# Fitting an antibody Fv to a WYL domain-containing protein

One helical lysine stands out in this site: the starting antibody meets it with both a salt bridge and hydrogen bonds. It belongs to a WYL domain-containing protein from Betaproteobacteria, and the target sequence may be just one domain of that protein.

Target: MQVIKEAIKNKQTLMICYKGLPRIIEAHVYGANSAGQEFVRGYQIGGASCTDEVGWKLLDVRKIQAVTIIPDQHFAKPRQGYVRNDPAITTVYAQV

Starting Fv: VH: EVKLHQSGAELVNPGASVKISCKAPGYTFTYYIIEWVKQRPGHGLEWIGEILPEDGISNYNEKFKDKATFTADTSSNTAYMQLSSLTSDDSAVYYCAKNDFLYWGQGTTVTVSS VL: DIELTQSPSSMYASLGERVTITCKASQDAFKDLNWFQQKPGKSPKTLIYHARKLKDGVPSRFSGSGSGQDYSLIISSLEFEDMGIYYCLQDIFIPYTFGGGTKLELK

Co-folded model of the target and the binder:
């Protein structure tokens, strides 16, 4: 998931497909839990209208499809509510 | 509607192995996780594990890690689960499912003779 | 492991009745909570995914709600064909786990 690491490093906005639904997210943390399951903690700013469209999401990396960095779209600072010691992600591979 | 086709029923001896197939029609097999689920009579459903055909990497429920082995053949759009060292506790209906459990196979009944 | 507790384990209901089945997770399932119907001798059929999304082809009388640890499946007006066993599943944290099931029978 080098694309996701790059987006986190550079604070770039992502377009993804997750569980069949398109999403526009600000990825803040990529890492694993104690079982080795990989997650992205991100803030969804847009996407499918029939689900929780805005707010913090925990995304299973194995279920993320079609990852694209949106050209020239960055977020300046971490979203309010960001927690650097995310209890769901105990091993951090990248974070803002 | 997408249909998953599983191999037929198996009657096997204790200690043997069995390999169940799950064929997914169409063009999306490689990119969707295949899930494997066990259901015993009078019991609920248990997740055995999953495989992503794209990378061939599997995640197993710890309970089944020494029992089940997953493989996938992207050229034939078929996922496989091998069950080893069969006992009567392995007598069950086994399902495959795809696309985050949206599509289910018809089930494969395995009966381990007593 | 996340434990899913379904309530009730079985119930009787009349045609046209509103039915609510609950699934309580032992920890936040992050709306990765799915609902299935299973009829005798058949494979499970997906009704609801991601807590609230109705699968294409499923009658609109089915709906899902909830977040965090508390989720519900709702049948707005019970039909004869809705008899069967209903299961919830969380698919966020490995191992994925199913609820114990809810048997729905005609009164």
């Amino acid at each position: 998931m080098q694309v996701i690491k790059e987006a986190i490093k550079n604070k770039q906005t992502l377009m993804i497909c997750y569980k069949g639904l398109p999403r526009i997210i600000e990825a803040h943390v990529y890492g694993a839990n104690s079982a080795g399951q990989e997650f992205v903690r991100g803030y969804q700013i847009g996407g499918a209208s029939c689900t929780d469209e805005v707010g913090w999401k925990l995304l299973d990396v194995r279920k993320i499809q079609a990852v694209t960095i949106i050209p020239d779209q960055h977020f300046a600072k971490p979203r309010q509510g960001y927690v650097r010691n995310d209890p769901a992600i105990t091993t951090v591979y990248a974070q803002v | 509607e997408v249909k998953l086709h599983q191999s037929g029923a198996e009657l096997v001896n204790p200690g043997a192995s069995v390999k169940i197939s799950c064929k997914a029609p169409g063009y999306t097999f490689t990119y969707y996780i295949i899930e494997w689920v066990k259901q015993r009579p009078g019991h609920g459903l248990e997740w055995i594990g999953e495989i992503l055909p794209e990378d061939g990497i599997s995640n197993y429920n710890e309970k089944f890690k020494d029992k089940a082995t997953f493989t996938a053949d992207t050229s034939s759009n078929t996922a496989y689960m091998q069950l080893s060292s069969l006992t009567s506790d392995d007598s069950a209906v086994y399902y495959c499912a795809k696309n985050d459990f949206l599509y289910w196979g018809q089930g494969t009944t395995v009966t381990v003779s007593s | 492991d996340i434990e899913l507790t379904q309530s009730p384990s079985s119930m009787y209901a009349s045609l046209g009745e509103r039915v609510t089945i609950t699934c309580k997770a032992s920890q936040d399932a992050f709306k990765d909570l799915n609902w299935f119907q299973q009829k005798p001798g058949k494979s499970p059929k997906t009704l609801i995914y991601h807590a609230r999304k109705l699968k294409d082809g499923v009658p609109s009388r089915f709906s899902g709600s909830g977040s965090g640890q508390d989720y519900s499946l709702i049948i707005s007006s019970l039909e004869f064909e809705d008899m069967g066993i209903y299961y919830c599943l969380q698919d966020i944290f490995i191992p994925y786990t199913f609820g114990g099931g809810t048997k729905l029978e005609l009164k």

All structures and effects on binding here are computational predictions, not measurements. Numbering is sequential along each chain, with no antibody scheme applied. Antibody residues carry the label VH or VL, and unlabelled residues are the target's.

That lysine is K63. It shares its helix with R62, near a strand surface that includes Q37, F39, L58 and D60. Each mutant is compared with the parent sequence, meaning the best design up to that point.

## The R62–K63 helix and CDR-L3

The first mutant is VH I33L + VL I94R. VH I33, in CDR-H1, rests against R62, while VL I94, in CDR-L3, lies against Q37 and shares a backbone hydrogen bond with it.

The pair is predicted to strengthen binding and becomes the parent sequence. VL R94 keeps the Q37 contacts and adds a salt bridge to D60, which isoleucine cannot make. VH L33 now sits against K63, and R62 gains packing from VH L52 and a salt bridge from VH D55. The new charge pairs are a plausible cause, though this mutant cannot divide the credit between its edits.

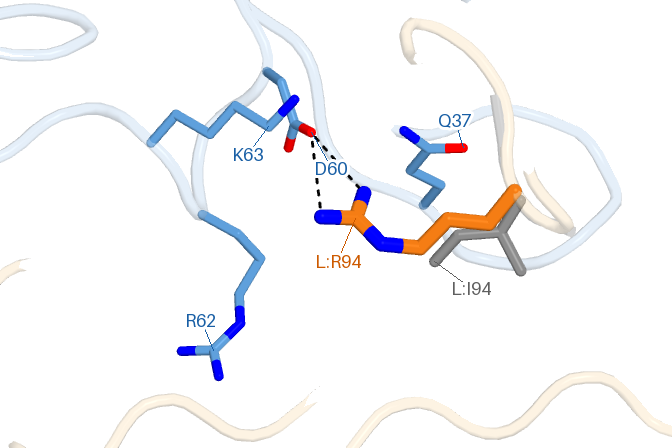
VL I94R with target Q37, D60, R62 and K63, with the old side chain gray, the new one orange and target residues blue. Each close-up shows one of several predicted models, with close polar atoms joined by dashes; the text counts only contacts that most of the models share.

VH D55Y + VL F93V alters the CDR-H2 aspartate paired with R62 and the CDR-L3 ring that contacts F39, L58 and A88.

Computed binding goes down sharply, and the edits are dropped. The prediction cannot place the antibody reliably, so there are no new contacts to read. Tyrosine lacks the charge and valine covers less hydrophobic surface, and either loss could be responsible.

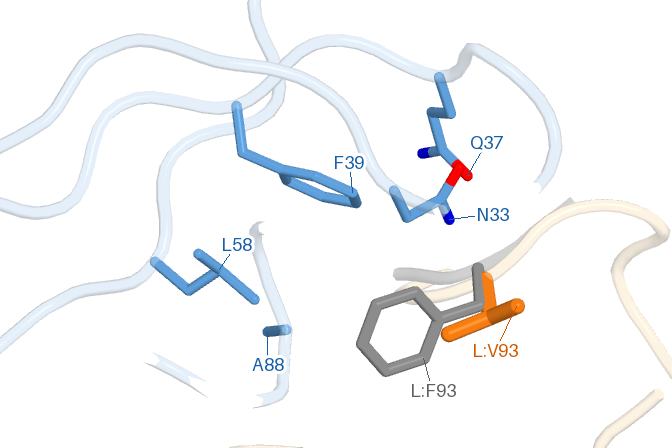
VL F93V, laid onto the parent's pose, with target N33, Q37, F39, L58 and A88.

In VH D100E + VL Y96I, both positions face K63. VH D100, in CDR-H3, forms a salt bridge with it and also touches K19, and VL Y96, in CDR-L3, hydrogen-bonds to it.

This mutant underperforms badly in silico, yields no dependable pose and is set aside. Glutamate keeps the charge but holds it farther out, and isoleucine has no hydroxyl. K63 may need precisely placed partners, although the edits are not tested apart.

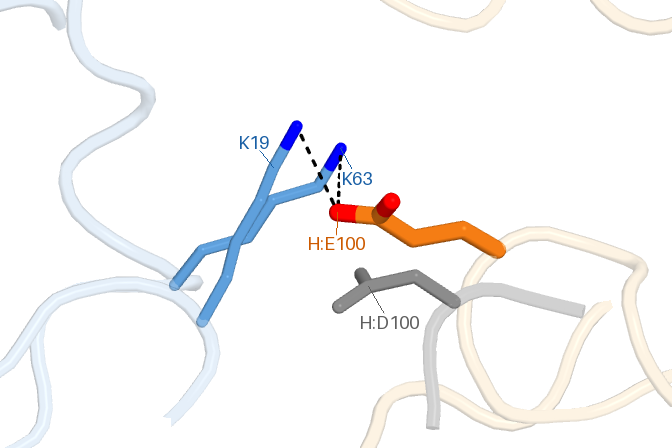
VH D100E with target K19 and K63.

VL D91P replaces a CDR-L3 aspartate that holds K63 through a salt bridge and a backbone hydrogen bond.

Computed binding is essentially unchanged, so the parent sequence stays. Proline gives up the salt bridge but keeps the backbone bond. Nearby, VH D100 gains a salt bridge to K19, VL F30 reaches A88 and VL I92 leaves L58. These shifts may offset one another, and a salt bridge can evidently go at little predicted cost.

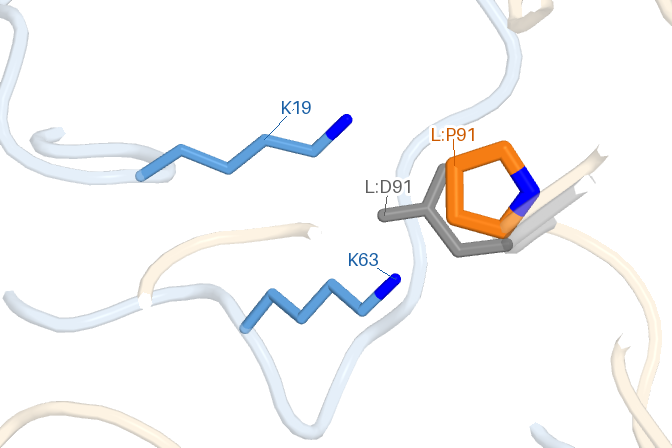
VL D91P with target K19 and K63.

## The L58 strand, CDR-H2 and CDR-H3

VL F30Y adds a hydroxyl to the CDR-L1 ring that leans on L58.

The edit makes no appreciable difference in silico and is not kept. Tyrosine leans on L58 just as phenylalanine does, and its hydroxyl appears to find no partner.

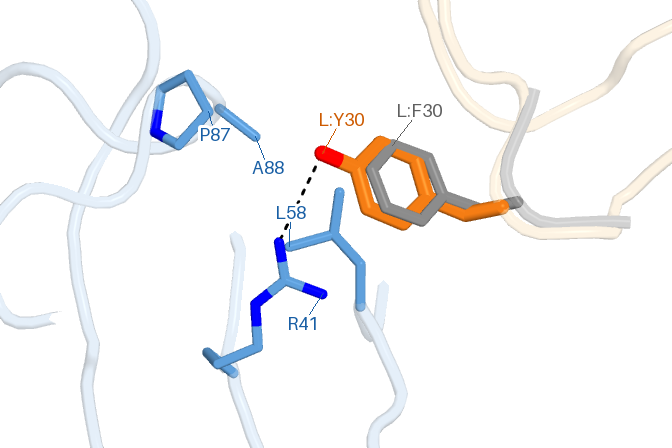
VL F30Y with target R41, L58, P87 and A88.

VH N59R + VH D100K introduces positive charge at both positions. VH N59, in CDR-H2, only grazes R62, whereas VH D100 touches K19 and pairs with K63.

The combination is predicted to impair binding severely and is discarded. No reliable complex emerges. Repulsion is the likely reason, since each edit puts a cation beside a basic target residue and one also removes an acid.

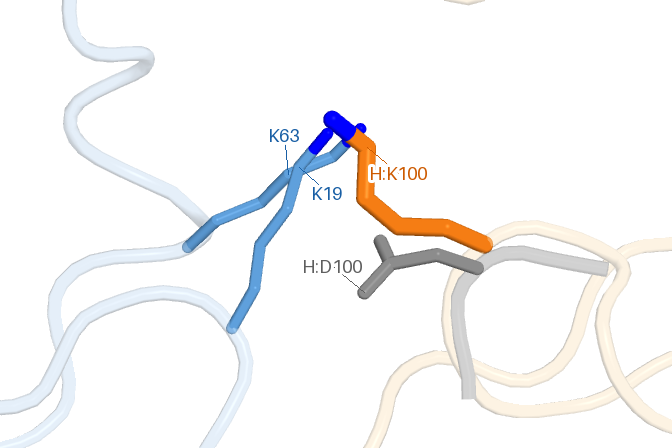
VH D100K, laid onto the parent's pose, with target K19 and K63.

VH N59M changes the asparagine at the fringe of R62 on its own.

Computed binding holds about level, and the parent sequence is retained. Methionine also makes only glancing contact with R62. The position seems to tolerate a neutral substitute, which says little about how it would take a charge.

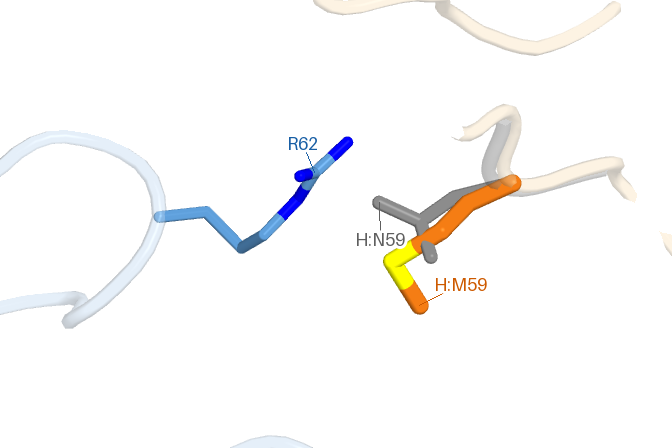
VH N59M with target R62.

VL F30D exchanges the ring resting on L58 for a short, acidic side chain.

Computed binding goes up, and the edit enters the parent sequence. VL D30 still touches L58, but also hydrogen-bonds to its backbone and forms salt bridges with R41 and K57. K57 additionally gains a salt bridge from VL D32 and packing from VL H50, while VL R52 loses its bridge to E53. What looks like a hydrophobic contact is thus bordered by positive charge, which a carboxylate can probably exploit better than either aromatic ring.

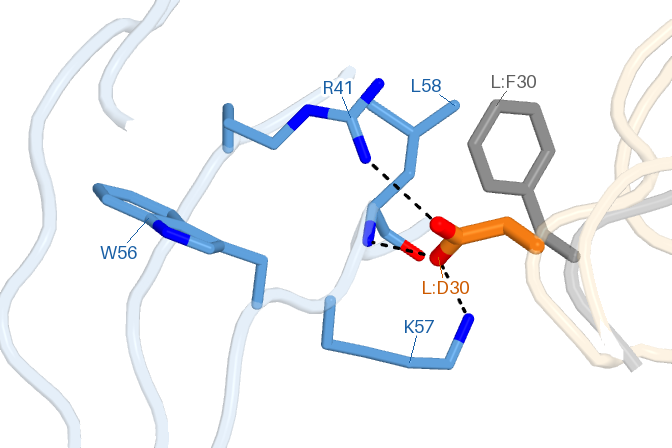
VL F30D with target R41, W56, K57 and L58.

## The flanks of the site

VH D55G removes the CDR-H2 side chain that forms a salt bridge with R62.

The predicted weakening is large, and the aspartate stays. Glycine makes no lasting contact, VH L52 comes off R62, and VH I57 loses its backbone hydrogen bond to the same arginine. The aspartate appears to anchor the whole loop there, and glycine's flexibility may add to the loss. Removing this acid could also help explain the earlier result with VH D55Y.

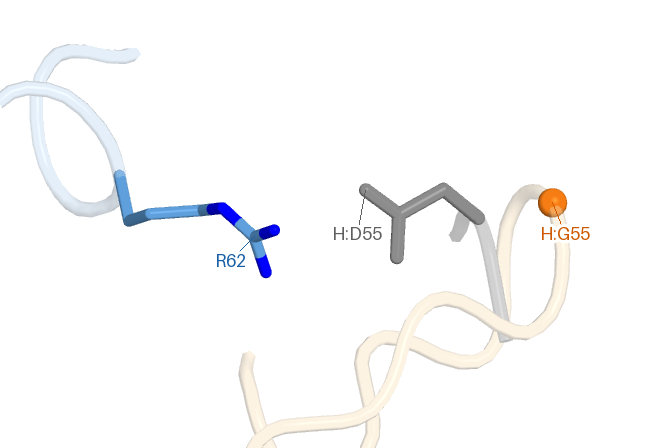
VH D55G with target R62.

VH Y31H edits a CDR-H1 residue that meets Q65 through a backbone hydrogen bond.

The mutant performs much like the parent sequence in silico and is not adopted. Histidine preserves the bond, and elsewhere VL R94 comes to touch R62. A contact made through the main chain probably depends little on the side chain.

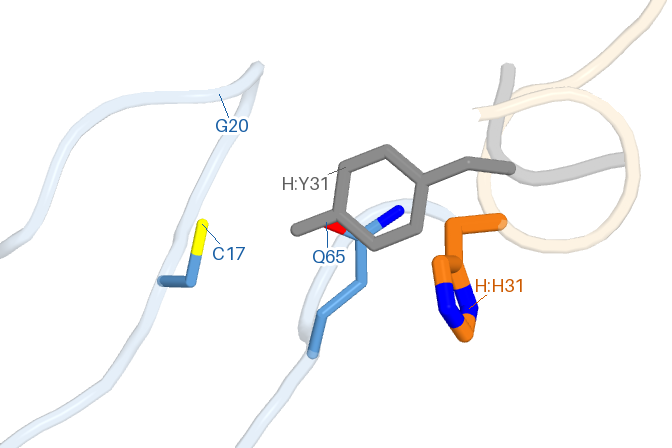
VH Y31H with target C17, G20 and Q65.

VH Y31A + VL K53Y trims that same tyrosine, with its backbone bond to Q65, and replaces a CDR-L2 lysine that just brushes S49 and D52.

Together the edits are predicted to improve binding, and both are carried forward. VH A31 retains the Q65 bond, and VL Y53 settles against C50 and T51. A broad ring may cover this target loop better than a mobile lysine. That is the visible gain, but a contribution from the alanine cannot be excluded.

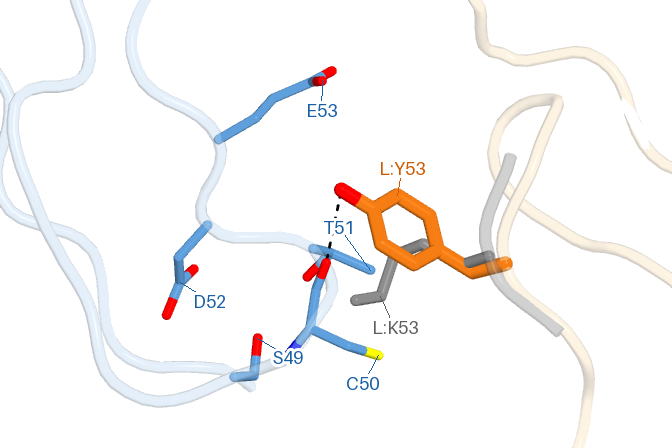
VL K53Y with target S49, C50, T51, D52 and E53.

Next comes VH I57L + VL D30T. VH I57, in CDR-H2, lies against R62 and makes a backbone hydrogen bond to it. VL D30 pairs with R41 and K57, touches L58 and hydrogen-bonds to its backbone.

The mutant underperforms in silico and is rejected. VH L57 keeps only the backbone bond. VL T30 is left with a slight touch on L58, and VL D32 and VL H50 both let go of K57. Much of what came with VL F30D is undone, which points to the missing charge, although the lost packing on R62 may also matter.

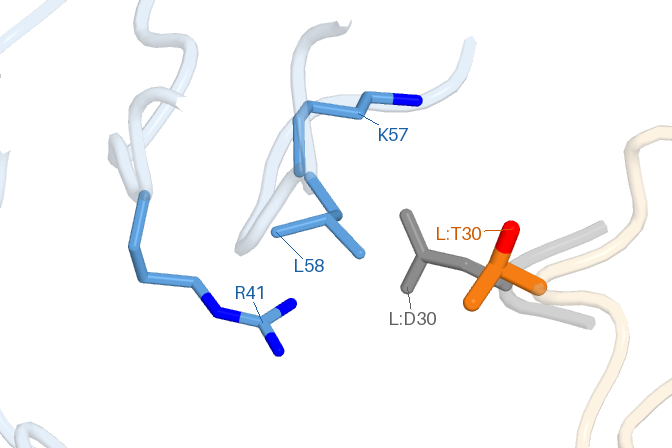
VL D30T with target R41, K57 and L58.

## Around Q37, D60 and G20

VL R94L replaces the arginine that pairs with D60, lies against Q37 and shares a backbone hydrogen bond with it.

This edit is predicted to weaken binding, so arginine remains. Leucine preserves the Q37 contacts but cannot pair with D60. VH D100 also loses its salt bridge to K63 and VH I57 its packing on R62, while VH Y32 picks up Q65. Since isoleucine and leucine both satisfy Q37, arginine's advantage probably lies in its charge and reach.

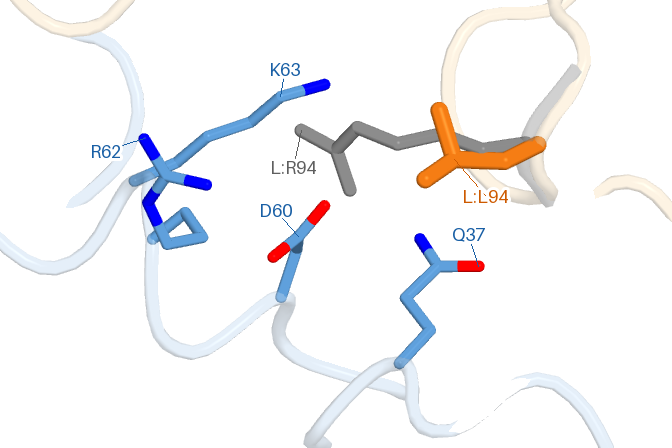
VL R94L with target Q37, D60, R62 and K63.

VH A31Y + VH Y32D edits neighbors in CDR-H1. VH A31 makes the backbone bond to Q65, and the ring of VH Y32 lies on G20.

Computed binding goes down, and neither edit is kept. The restored VH Y31 still bonds to Q65, but VH D32 finds no stable partner. Glycine leaves the target backbone exposed, a surface that a flat ring can cover and a short acid probably cannot. Reversing the alanine edit may account for part of the decline.

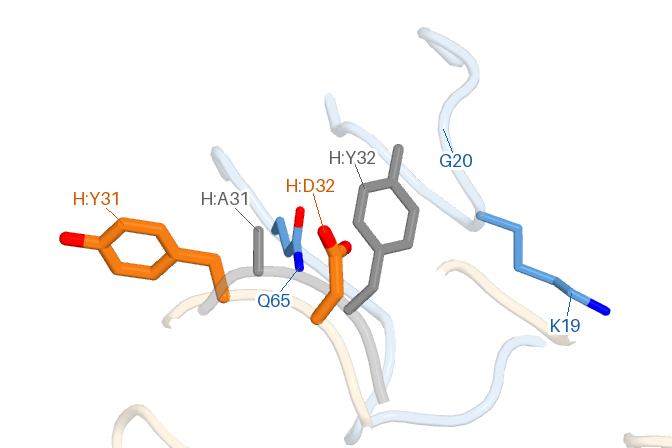
VH A31Y + VH Y32D with target K19, G20 and Q65.

VL D32N + VL R94Y neutralizes the CDR-L1 aspartate that bridges K19 and K57, along with the arginine that contacts Q37 and pairs with D60.

Predicted binding falls steeply, leaving the parent sequence in place. VL N32 manages only a hydrogen bond to K19, and VL Y94 keeps the Q37 contacts without the D60 bridge. VL D30 loses R41, VL K31 ends up near the like-charged K57, and heavy-chain packing shifts around G20, Q65 and R62. The drop exceeds that for VL R94L, suggesting that the acid matters too, though tyrosine could carry its own penalty.

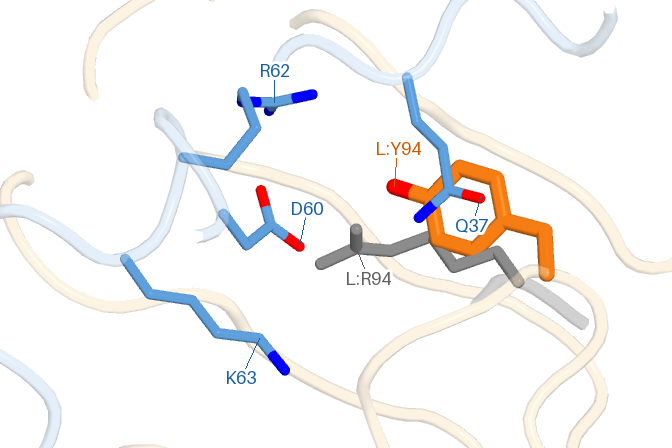
VL R94Y with target Q37, D60, R62 and K63.

VH Y32D + VH L52R changes the ring on G20 and the CDR-H2 leucine that rests against R62.

The pair is predicted to impair binding and is not carried forward. VH D32 again lacks a steady contact. VH R52 hydrogen-bonds to the backbone of R62, and VH N59 also gains a hydrogen bond to that residue. However, R62 loses the VH D55 salt bridge and the VH I57 backbone bond, and VL Y53 slips off C50. A second arginine may disturb the arrangement around R62, but its effect cannot be separated from the loss of the ring.

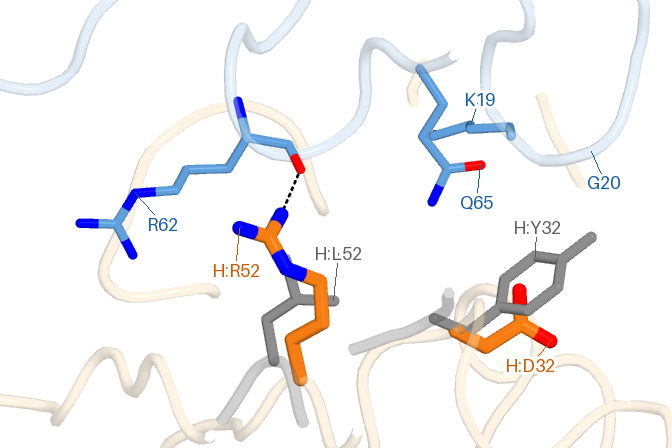
VH Y32D + VH L52R with target K19, G20, R62 and Q65.

## The assembled interface

The best design carries VH Y31A + VH I33L + VL F30D + VL K53Y + VL I94R. It far outperforms the starting Fv in silico and its interface is predicted with confidence, although whether it really binds is unknown.

Final Fv: VH: EVKLHQSGAELVNPGASVKISCKAPGYTFTAYLIEWVKQRPGHGLEWIGEILPEDGISNYNEKFKDKATFTADTSSNTAYMQLSSLTSDDSAVYYCAKNDFLYWGQGTTVTVSS VL: DIELTQSPSSMYASLGERVTITCKASQDADKDLNWFQQKPGKSPKTLIYHARYLKDGVPSRFSGSGSGQDYSLIISSLEFEDMGIYYCLQDIFRPYTFGGGTKLELK

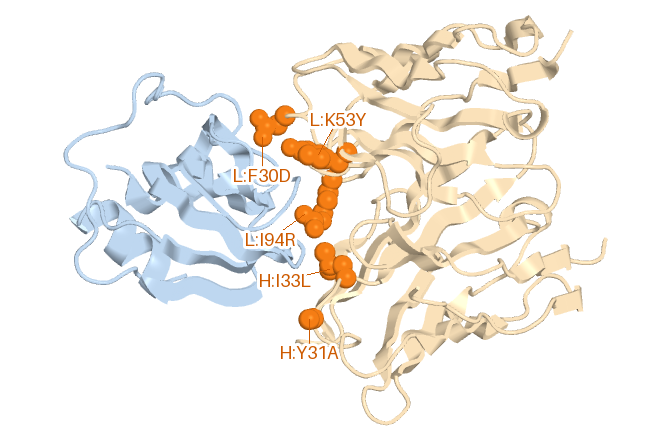
The whole final complex, with the target pale blue, the antibody pale orange and side chains that differ from the start as orange spheres.

The predictions favor acids facing the target's basic residues: VH D55 at R62, VL D30 at R41 and K57, VL D32 at K19 and K57, and VH D100 at K63. The target's D60 calls for the reverse, a long cation such as VL R94. Single edits support VH D55, VL D30 and VL R94, while the evidence for the others comes from paired edits.

Paired edits also suggest keeping rings at VL F93 over F39, L58 and A88, at VL Y53 over C50 and T51, and at VH Y32 over G20, along with the VL Y96 hydrogen bond to K63. VH 31, VH 59 and VL 91 appear more forgiving. The predictions argue against neutralizing the key charged positions, shrinking those rings or placing positive charge beside K19, R62 and K63.